Predicted effects of substitutions in a nanobody directed against CyaY

The target was the iron-sulfur cluster assembly protein CyaY: MNDSEFHLLADGLMQALEEALDACQSDADIDCETNGGVMTLSFENGSKIVINRQEPLHQIWLATRAGGYHFDYRNGQWRCSRSGVPLPQVLNEACSAQAGIPVTLDL

The starting nanobody, numbered sequentially along its chain, was: EVQLVESGGGLVQPGGSLRLSCAASGFTIVYPGFIGWVRRAPGKGEELVARIHPVFGTTSYADSVKGRFTISADISKNTAYLQMNSLRVEDTAVYYCARFWLRKRTGGKVPDYWGQGTLVTVSS

Predicted structure:
Amino acid sequence: MNDSEFHLLADGLMQALEEALDACQSDADIDCETNGGVMTLSFENGSKIVINRQEPLHQIWLATRAGGYHFDYRNGQWRCSRSGVPLPQVLNEACSAQAGIPVTLDL
Amino acid sequence: EVQLVESGGGLVQPGGSLRLSCAASGFTIVYPGFIGWVRRAPGKGEELVARIHPVFGTTSYADSVKGRFTISADISKNTAYLQMNSLRVEDTAVYYCARFWLRKRTGGKVPDYWGQGTLVTVSS
Repeated sequence: MNDSEFHLLADGLMQALEEALDACQSDADIDCETNGGVMTLSFENGSKIVINRQEPLHQIWLATRAGGYHFDYRNGQWRCSRSGVPLPQVLNEACSAQAGIPVTLDL
Repeated sequence: EVQLVESGGGLVQPGGSLRLSCAASGFTIVYPGFIGWVRRAPGKGEELVARIHPVFGTTSYADSVKGRFTISADISKNTAYLQMNSLRVEDTAVYYCARFWLRKRTGGKVPDYWGQGTLVTVSS
């Protein structure tokens, strides 16, 4: 994957997350703010999820209450570099845990 | 202007294969939402056959096609594909490429744009 492809995918990912949060029918109150290519989700209990891109590595990084995750784009999917778990699964689990109620982003 | 152009339809015998293409223009398929295939059989309503989120690669399929059809996307060509294997007579339909943009907080995932369709006929 070259830098231009990463830029397109990473921009698309940030937009897709914003739209999925807006379309989500969960009762969870999640505040989404994006500054300088870093997205922060804030939960009612004061916890946060931070999503940012690591341009030199062509990675998406996710910091949750449960831990930090690095994702590579592989075979059409963003997968955790250590576990291979897809990004939507990690994010939905983290959102549900930090919201205290089920959250399923349609990703 | 947004366009979805389907191709690859045709006449095929039961058990055969076809690959449908959906070339997108006026937008990148890396967008907030899904791209997919809906089919209309003669005298029947619309059935969502398959969809893919090109950013995340997540897919879903109608039960009637699981294991036989595979949806994919090629971001560099701005194109989605539907590989249809082990075709059956009941797969005969016009297949439409559709775009699903998740812009509303409520409501279903209704396509906001459809192509003109490509006919697939499965017959002996």

All structures and outcomes were computed, and none was measured.

In step 1, engineering F56→L and G57→T into CDR2 made the nanobody a far looser predicted partner than the starting design, which remained the reference. F56 had lain against target L13, A16, L17, W78, P88 and L107, while G57 had formed a backbone hydrogen bond with target G76. The variant could not be placed reliably, but leucine may have underfilled this hydrophobic pocket, or threonine may have strained the loop.

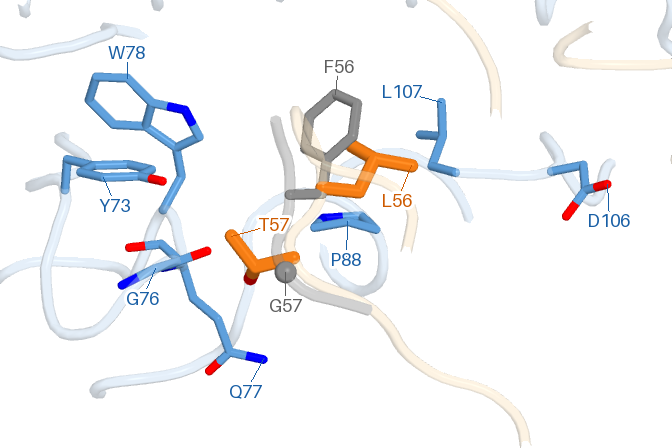
F56→L and G57→T overlaid on the reference pose near target G76, W78 and L107, with old side chains gray, new ones orange and target residues blue. Here and below, any dashes link polar atoms that lie close in one sampled model; the text counts only contacts that most of the models share.

Given T58→M and R103→D, the step 2 variant was expected to fall short of the reference in binding. In CDR2, T58 had contacted target L107 and hydrogen-bonded to its backbone, whereas R103 in CDR3 had only grazed target E19. The new pose was uncertain, although loss of the threonine hydroxyl was a plausible cost.

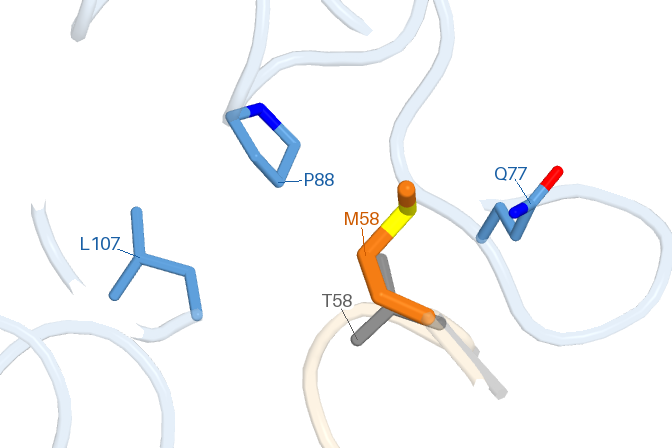
T58→M beside target Q77, P88 and L107.

Judged against the reference, V30→W and R103→A conferred diminished predicted binding in step 3. V30 in CDR1 had rested on the helical target residues L8 and L9. No dependable pose emerged, so crowding by tryptophan was only a possibility, inseparable from the loss of the peripheral arginine.

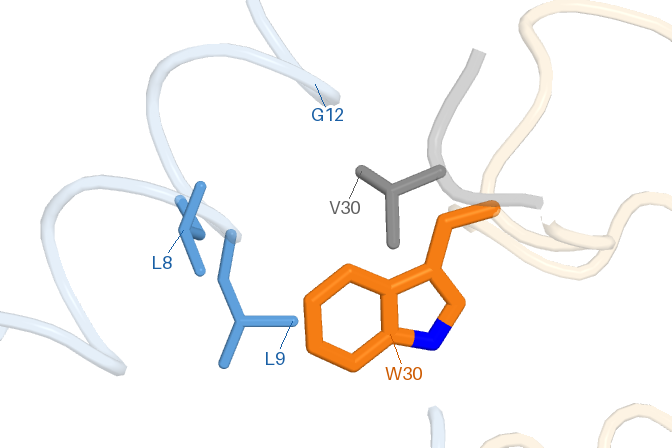
V30→W beside target L8, L9 and G12.

In step 4, F34→V and K109→Q weakened predicted affinity. F34 in CDR1 had leaned on target D106 and L107, while K109 in CDR3 had made no lasting contact. Valine may have been too short to reach the target, although the variant's contacts were unresolved.

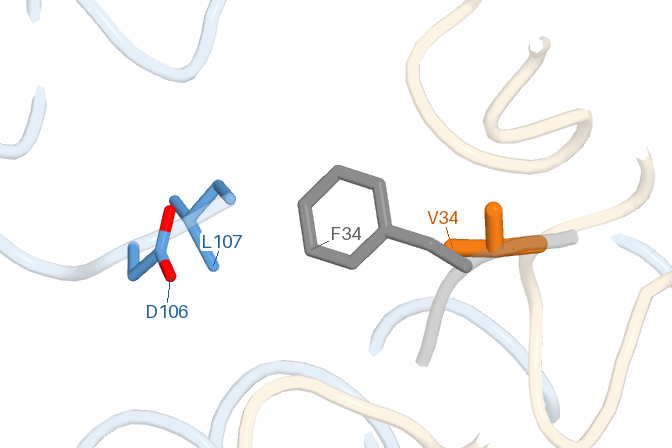
F34→V beside target D106 and L107.

Once F56→H and R105→V were made in step 5, the nanobody was predicted to grip far more loosely than the reference. R105 in CDR3 had merely brushed target Q25, whereas F56 had occupied the hydrophobic pocket. The smaller, more polar histidine probably suited that pocket poorly, but no reliable pose was available to show this.

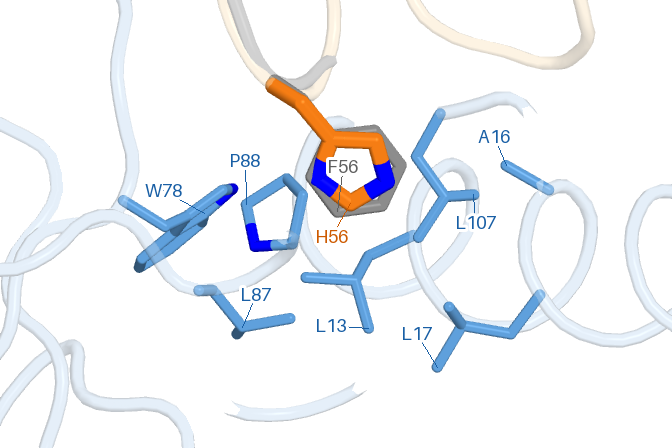
F56→H overlaid on the reference pose among target L13, L17, W78 and P88.

With W101→R and R105→E engineered into CDR3 in step 6, the nanobody became a far tighter predicted partner. W101 had scarcely reached target E19, but the positively charged R101 formed a salt bridge with it. E105 gave up the faint contact with target Q25. Nearby, binder L102 gained contact with target D106, and binder K104 gained a backbone hydrogen bond to target Q25. Charge pairing was a likely contributor, and both substitutions were carried into the new reference.

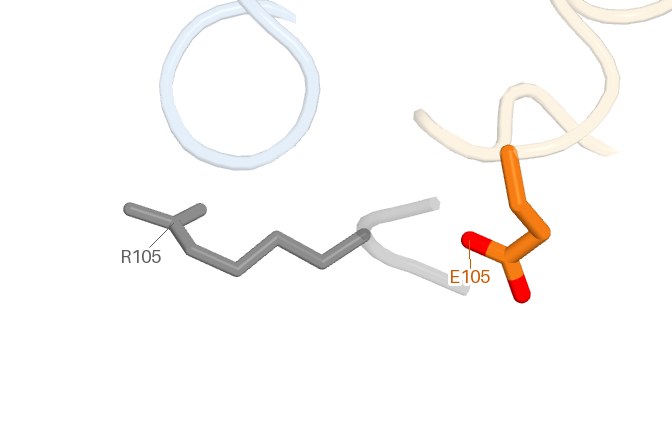
R105→E, with the previous binder overlaid on the new pose.

Given V30→K and L102→K, the step 7 variant was expected to bind far less well than this reference. V30 had contacted target L8 and L9, and L102 had contacted target A20 and D106. The variant had no trustworthy pose. Burying charge at either packing site may have been costly, even with an aspartate nearby.

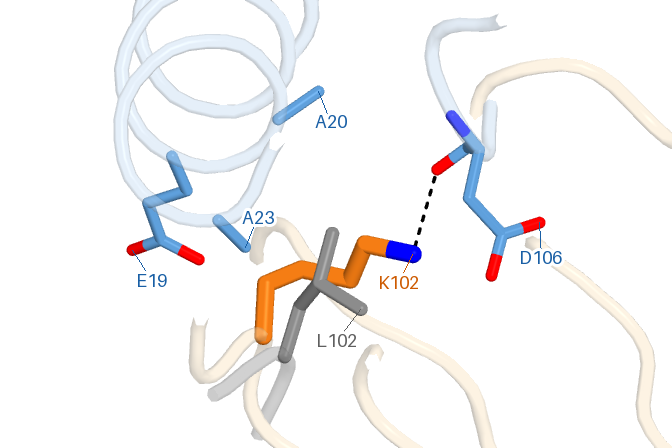
L102→K beside target E19, A20, A23 and D106.

Relative to the reference, F34→I and G57→I conferred greatly diminished predicted binding in step 8. The nanobody adopted a different pose in which neither isoleucine held a steady contact, losing the packing of F34 on target D106 and the backbone bond from G57 to target G76. As in step 1, a β-branched residue may have disfavored a loop shape accessible to glycine.

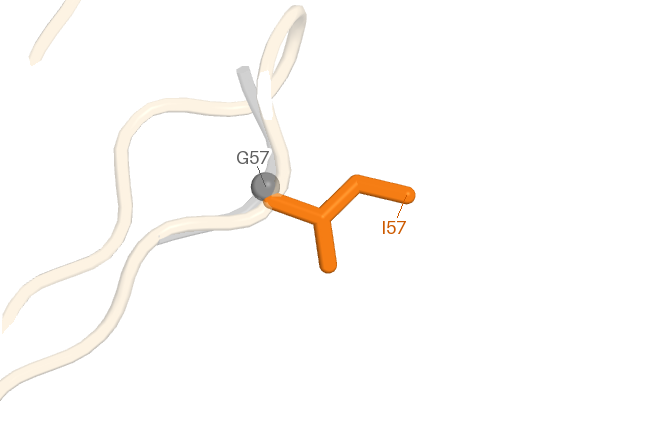
G57→I, with the previous binder overlaid on the new pose.

In step 9, R103→S and K109→L greatly improved predicted affinity, and the variant became the reference. S103 lightly touched target A23, as the arginine had, and also Q25. Position 109 still made no steady contact, and binder K104 lost its packing against target A23. These contacts did not explain the gain.

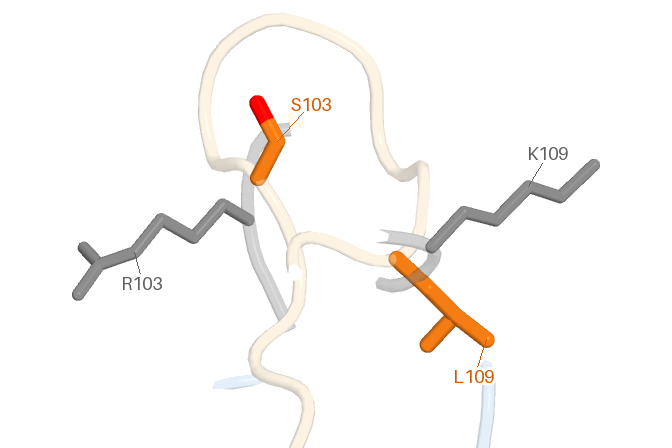
R103→S and K109→L in the nanobody.

Once F100→Y and E105→R were made in step 10, the modelled grip was about as tight as that of the reference, which was retained. Neither aromatic residue at CDR3 position 100 engaged the target steadily, and both residues at 105 only skimmed target Q25. Binder V55 lost a backbone hydrogen bond to target W78. Tolerance of the restored arginine suggested that position 101 had mattered more than 105 in step 6.

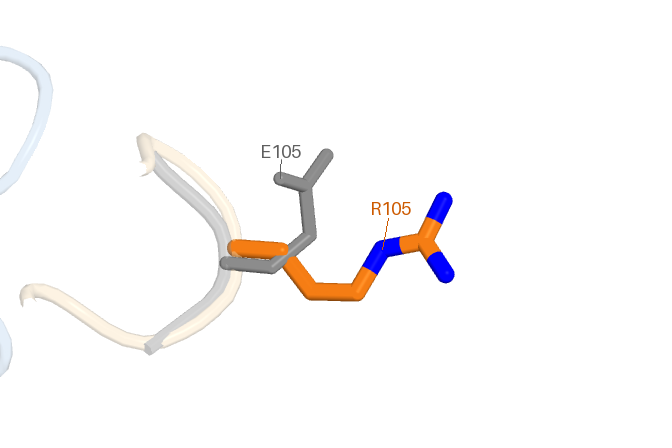
E105→R in the nanobody.

Engineering L102→Y and E105→G in step 11 gave an essentially unchanged predicted partner, and neither was kept. Tyrosine preserved the leucine's contacts with target A20, A23 and D106, added E19 and hydrogen-bonded to the D106 backbone. G105 grazed target D22 and Q25, and the backbone bond to Q25 passed from binder K104 to binder T106. The gains may have been offset by loss of the R101 salt bridge and of the contact between F56 and target A16.

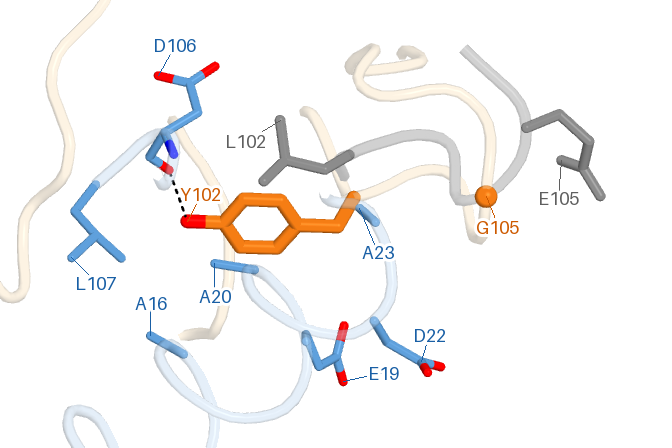
L102→Y and E105→G near target E19, A20, D22, A23 and D106.

Given L102→S and E105→G, the step 12 variant was expected to fall far short of the reference in binding. Serine hardly reached target A23 and D106 and no longer contacted A20. G105 gained a backbone hydrogen bond with target D22, while binder K104 lost its bond to target Q25. Because this variant differed from the preceding one only at 102, the comparison indicated that the position needed a sizeable packing side chain.

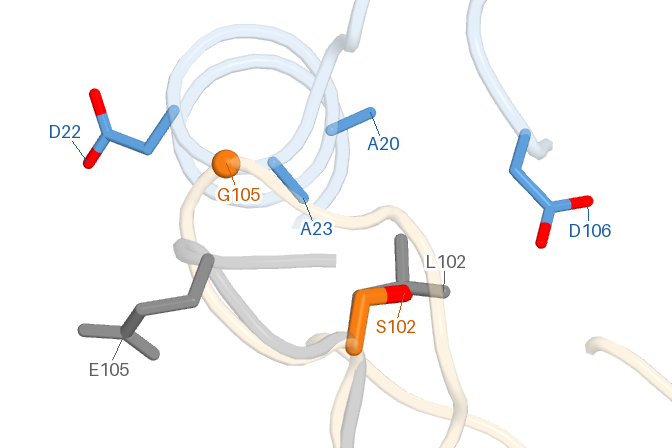
L102→S and E105→G near target A20, D22, A23 and D106.

Judged against the reference, V30→Y and F56→W conferred much weaker predicted binding in step 13. Y30 exchanged target L8 for G12 and hydrogen-bonded to the backbone of target L9. W56 kept the pocket contacts and added target W78 and L87, while binder V55 reached target A16. However, the backbone bonds from V55 to target W78 and from G57 to target G76 disappeared, as did the contact of F34 with target D106. The larger rings may have pushed CDR2 out of hydrogen-bonding alignment.

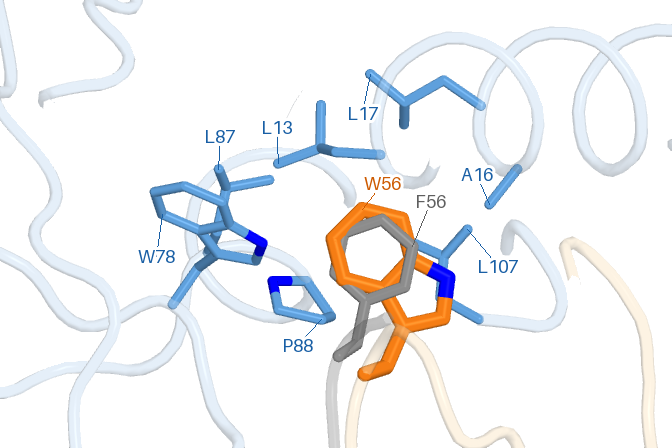
F56→W among target L13, A16, L17, W78, L87, P88 and L107.

In step 14, F56→Y and S103→F sharply weakened predicted affinity. F56 had filled the pocket, whereas S103 had made only glancing contact with target A23 and Q25. The new pose was unresolved. Burial of the tyrosine hydroxyl was a plausible penalty, although added bulk at 103 could also have contributed.

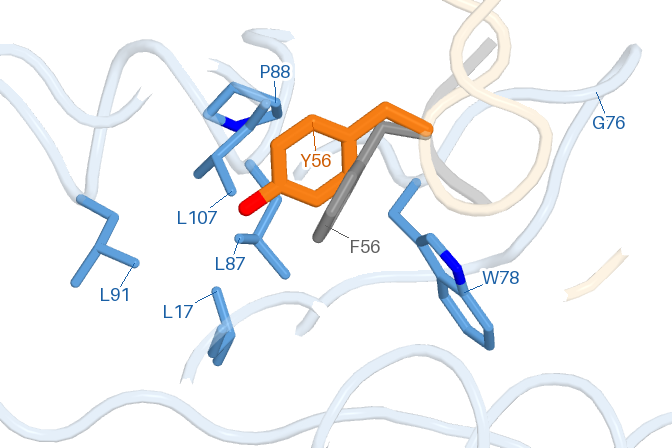
F56→Y overlaid on the reference pose among target L17, W78, L87 and P88.

Once R51→N and R101→L were made in step 15, the predicted grip was far looser than that of the reference. R51 in CDR2 had formed a salt bridge with target D106, and R101 another with target E19. The variant could not be positioned with confidence, but neither neutral replacement could supply those charge pairs.

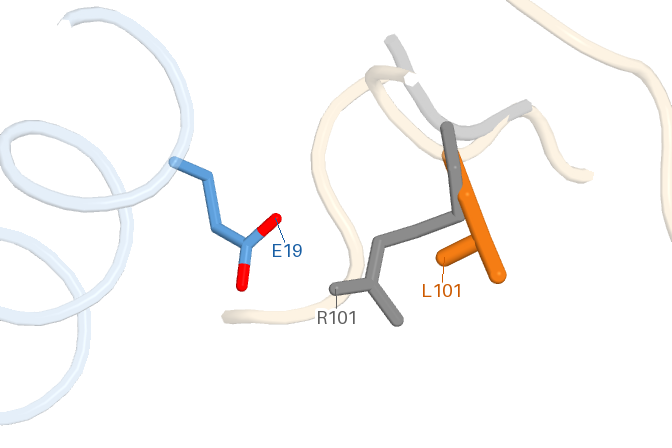
R101→L overlaid on the reference pose beside target E19.

With V30→N and P32→F engineered into CDR1 in step 16, the nanobody was a far looser predicted partner. V30 had covered target L8 and L9, and P32 had sat against target Q15 and E19. No reliable pose was obtained. Asparagine may have been too polar for the leucines, or phenylalanine too large for the proline's place against the helix.

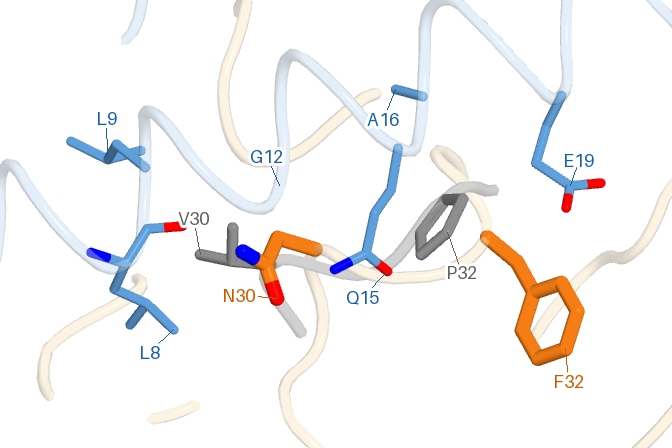
V30→N and P32→F overlaid on the reference pose near target L8, L9, Q15 and E19.

Given Y31→G and F34→W in CDR1, the step 17 variant was expected to surpass the reference in binding, and it was carried forward. Y31 had made no steady contact, whereas G31 lightly touched target G12 and A16. W34 reached both target D106 and L107, where F34 in the reference had reached only D106. Binder G33 gained a backbone hydrogen bond to target E19, and R101 and L102 also packed against that glutamate. The broader ring, the removal of bulk at 31, or both may have allowed a closer fit.

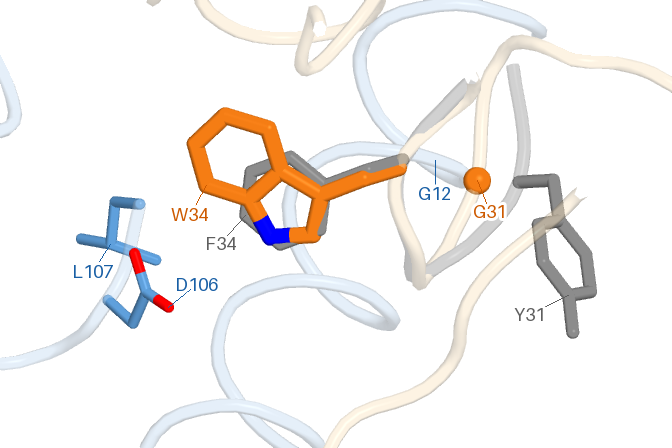
Y31→G and F34→W near target G12, D106 and L107.

Relative to this reference, P54→N and T58→V in CDR2 conferred greatly diminished predicted binding in step 18. P54 had only brushed target Y73 and G76, and N54 made a backbone hydrogen bond to Y73. Binder V55 also reached target A16, and F56 gained a backbone bond to target Q77. However, V58 lacked the threonine's hydrogen bond and scarcely touched target L107. Binder H53 lost its packing on L107, and both the W34 contact and the R51 salt bridge with target D106 were lost. Release of the target's terminal residues appeared to outweigh the gains.

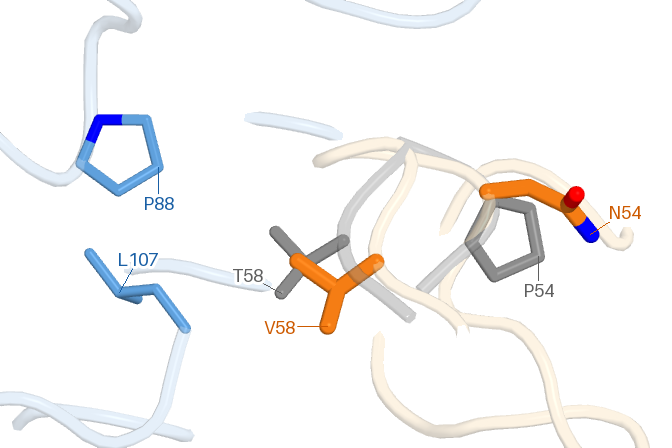
P54→N and T58→V, shown with target P88 and L107.

The best design overall came from step 17. It carried Y31→G, F34→W, W101→R, R103→S, R105→E and K109→L, had a confidently modelled interface, and was predicted to bind far better than the start. Its sequence was: EVQLVESGGGLVQPGGSLRLSCAASGFTIVGPGWIGWVRRAPGKGEELVARIHPVFGTTSYADSVKGRFTISADISKNTAYLQMNSLRVEDTAVYYCARFRLSKETGGLVPDYWGQGTLVTVSS

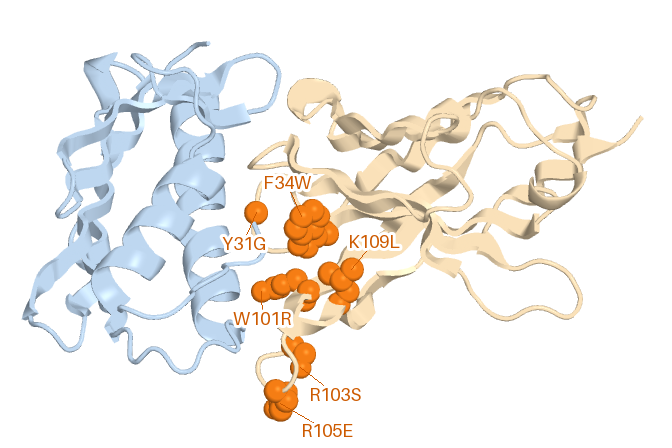
The final complex, with the target pale blue, the binder pale orange and side chains differing from the start as orange spheres.

Taken together, the predictions favored a CDR2 anchor with phenylalanine at 56 in the pocket formed by target L13, A16, L17, P88 and L107, flanked by valine at 55, glycine at 57 for backbone pairing with target G76, and threonine at 58 for bonding to target L107. Compact V30 and P32 suited the target helix, while W34 and H53 supplied rings against the target's terminal residues. Arginines at 51 and 101 complemented target D106 and E19, and position 102 favored leucine or tyrosine over serine. Position 105 appeared tolerant. Although paired substitutions left most individual effects inferred, the predictions disfavored resizing the pocket residue or making it more polar, adding bulk or polarity at 30, shrinking 34, placing branched residues at 57, and removing the hydroxyl at 58 or the two salt-bridging arginines.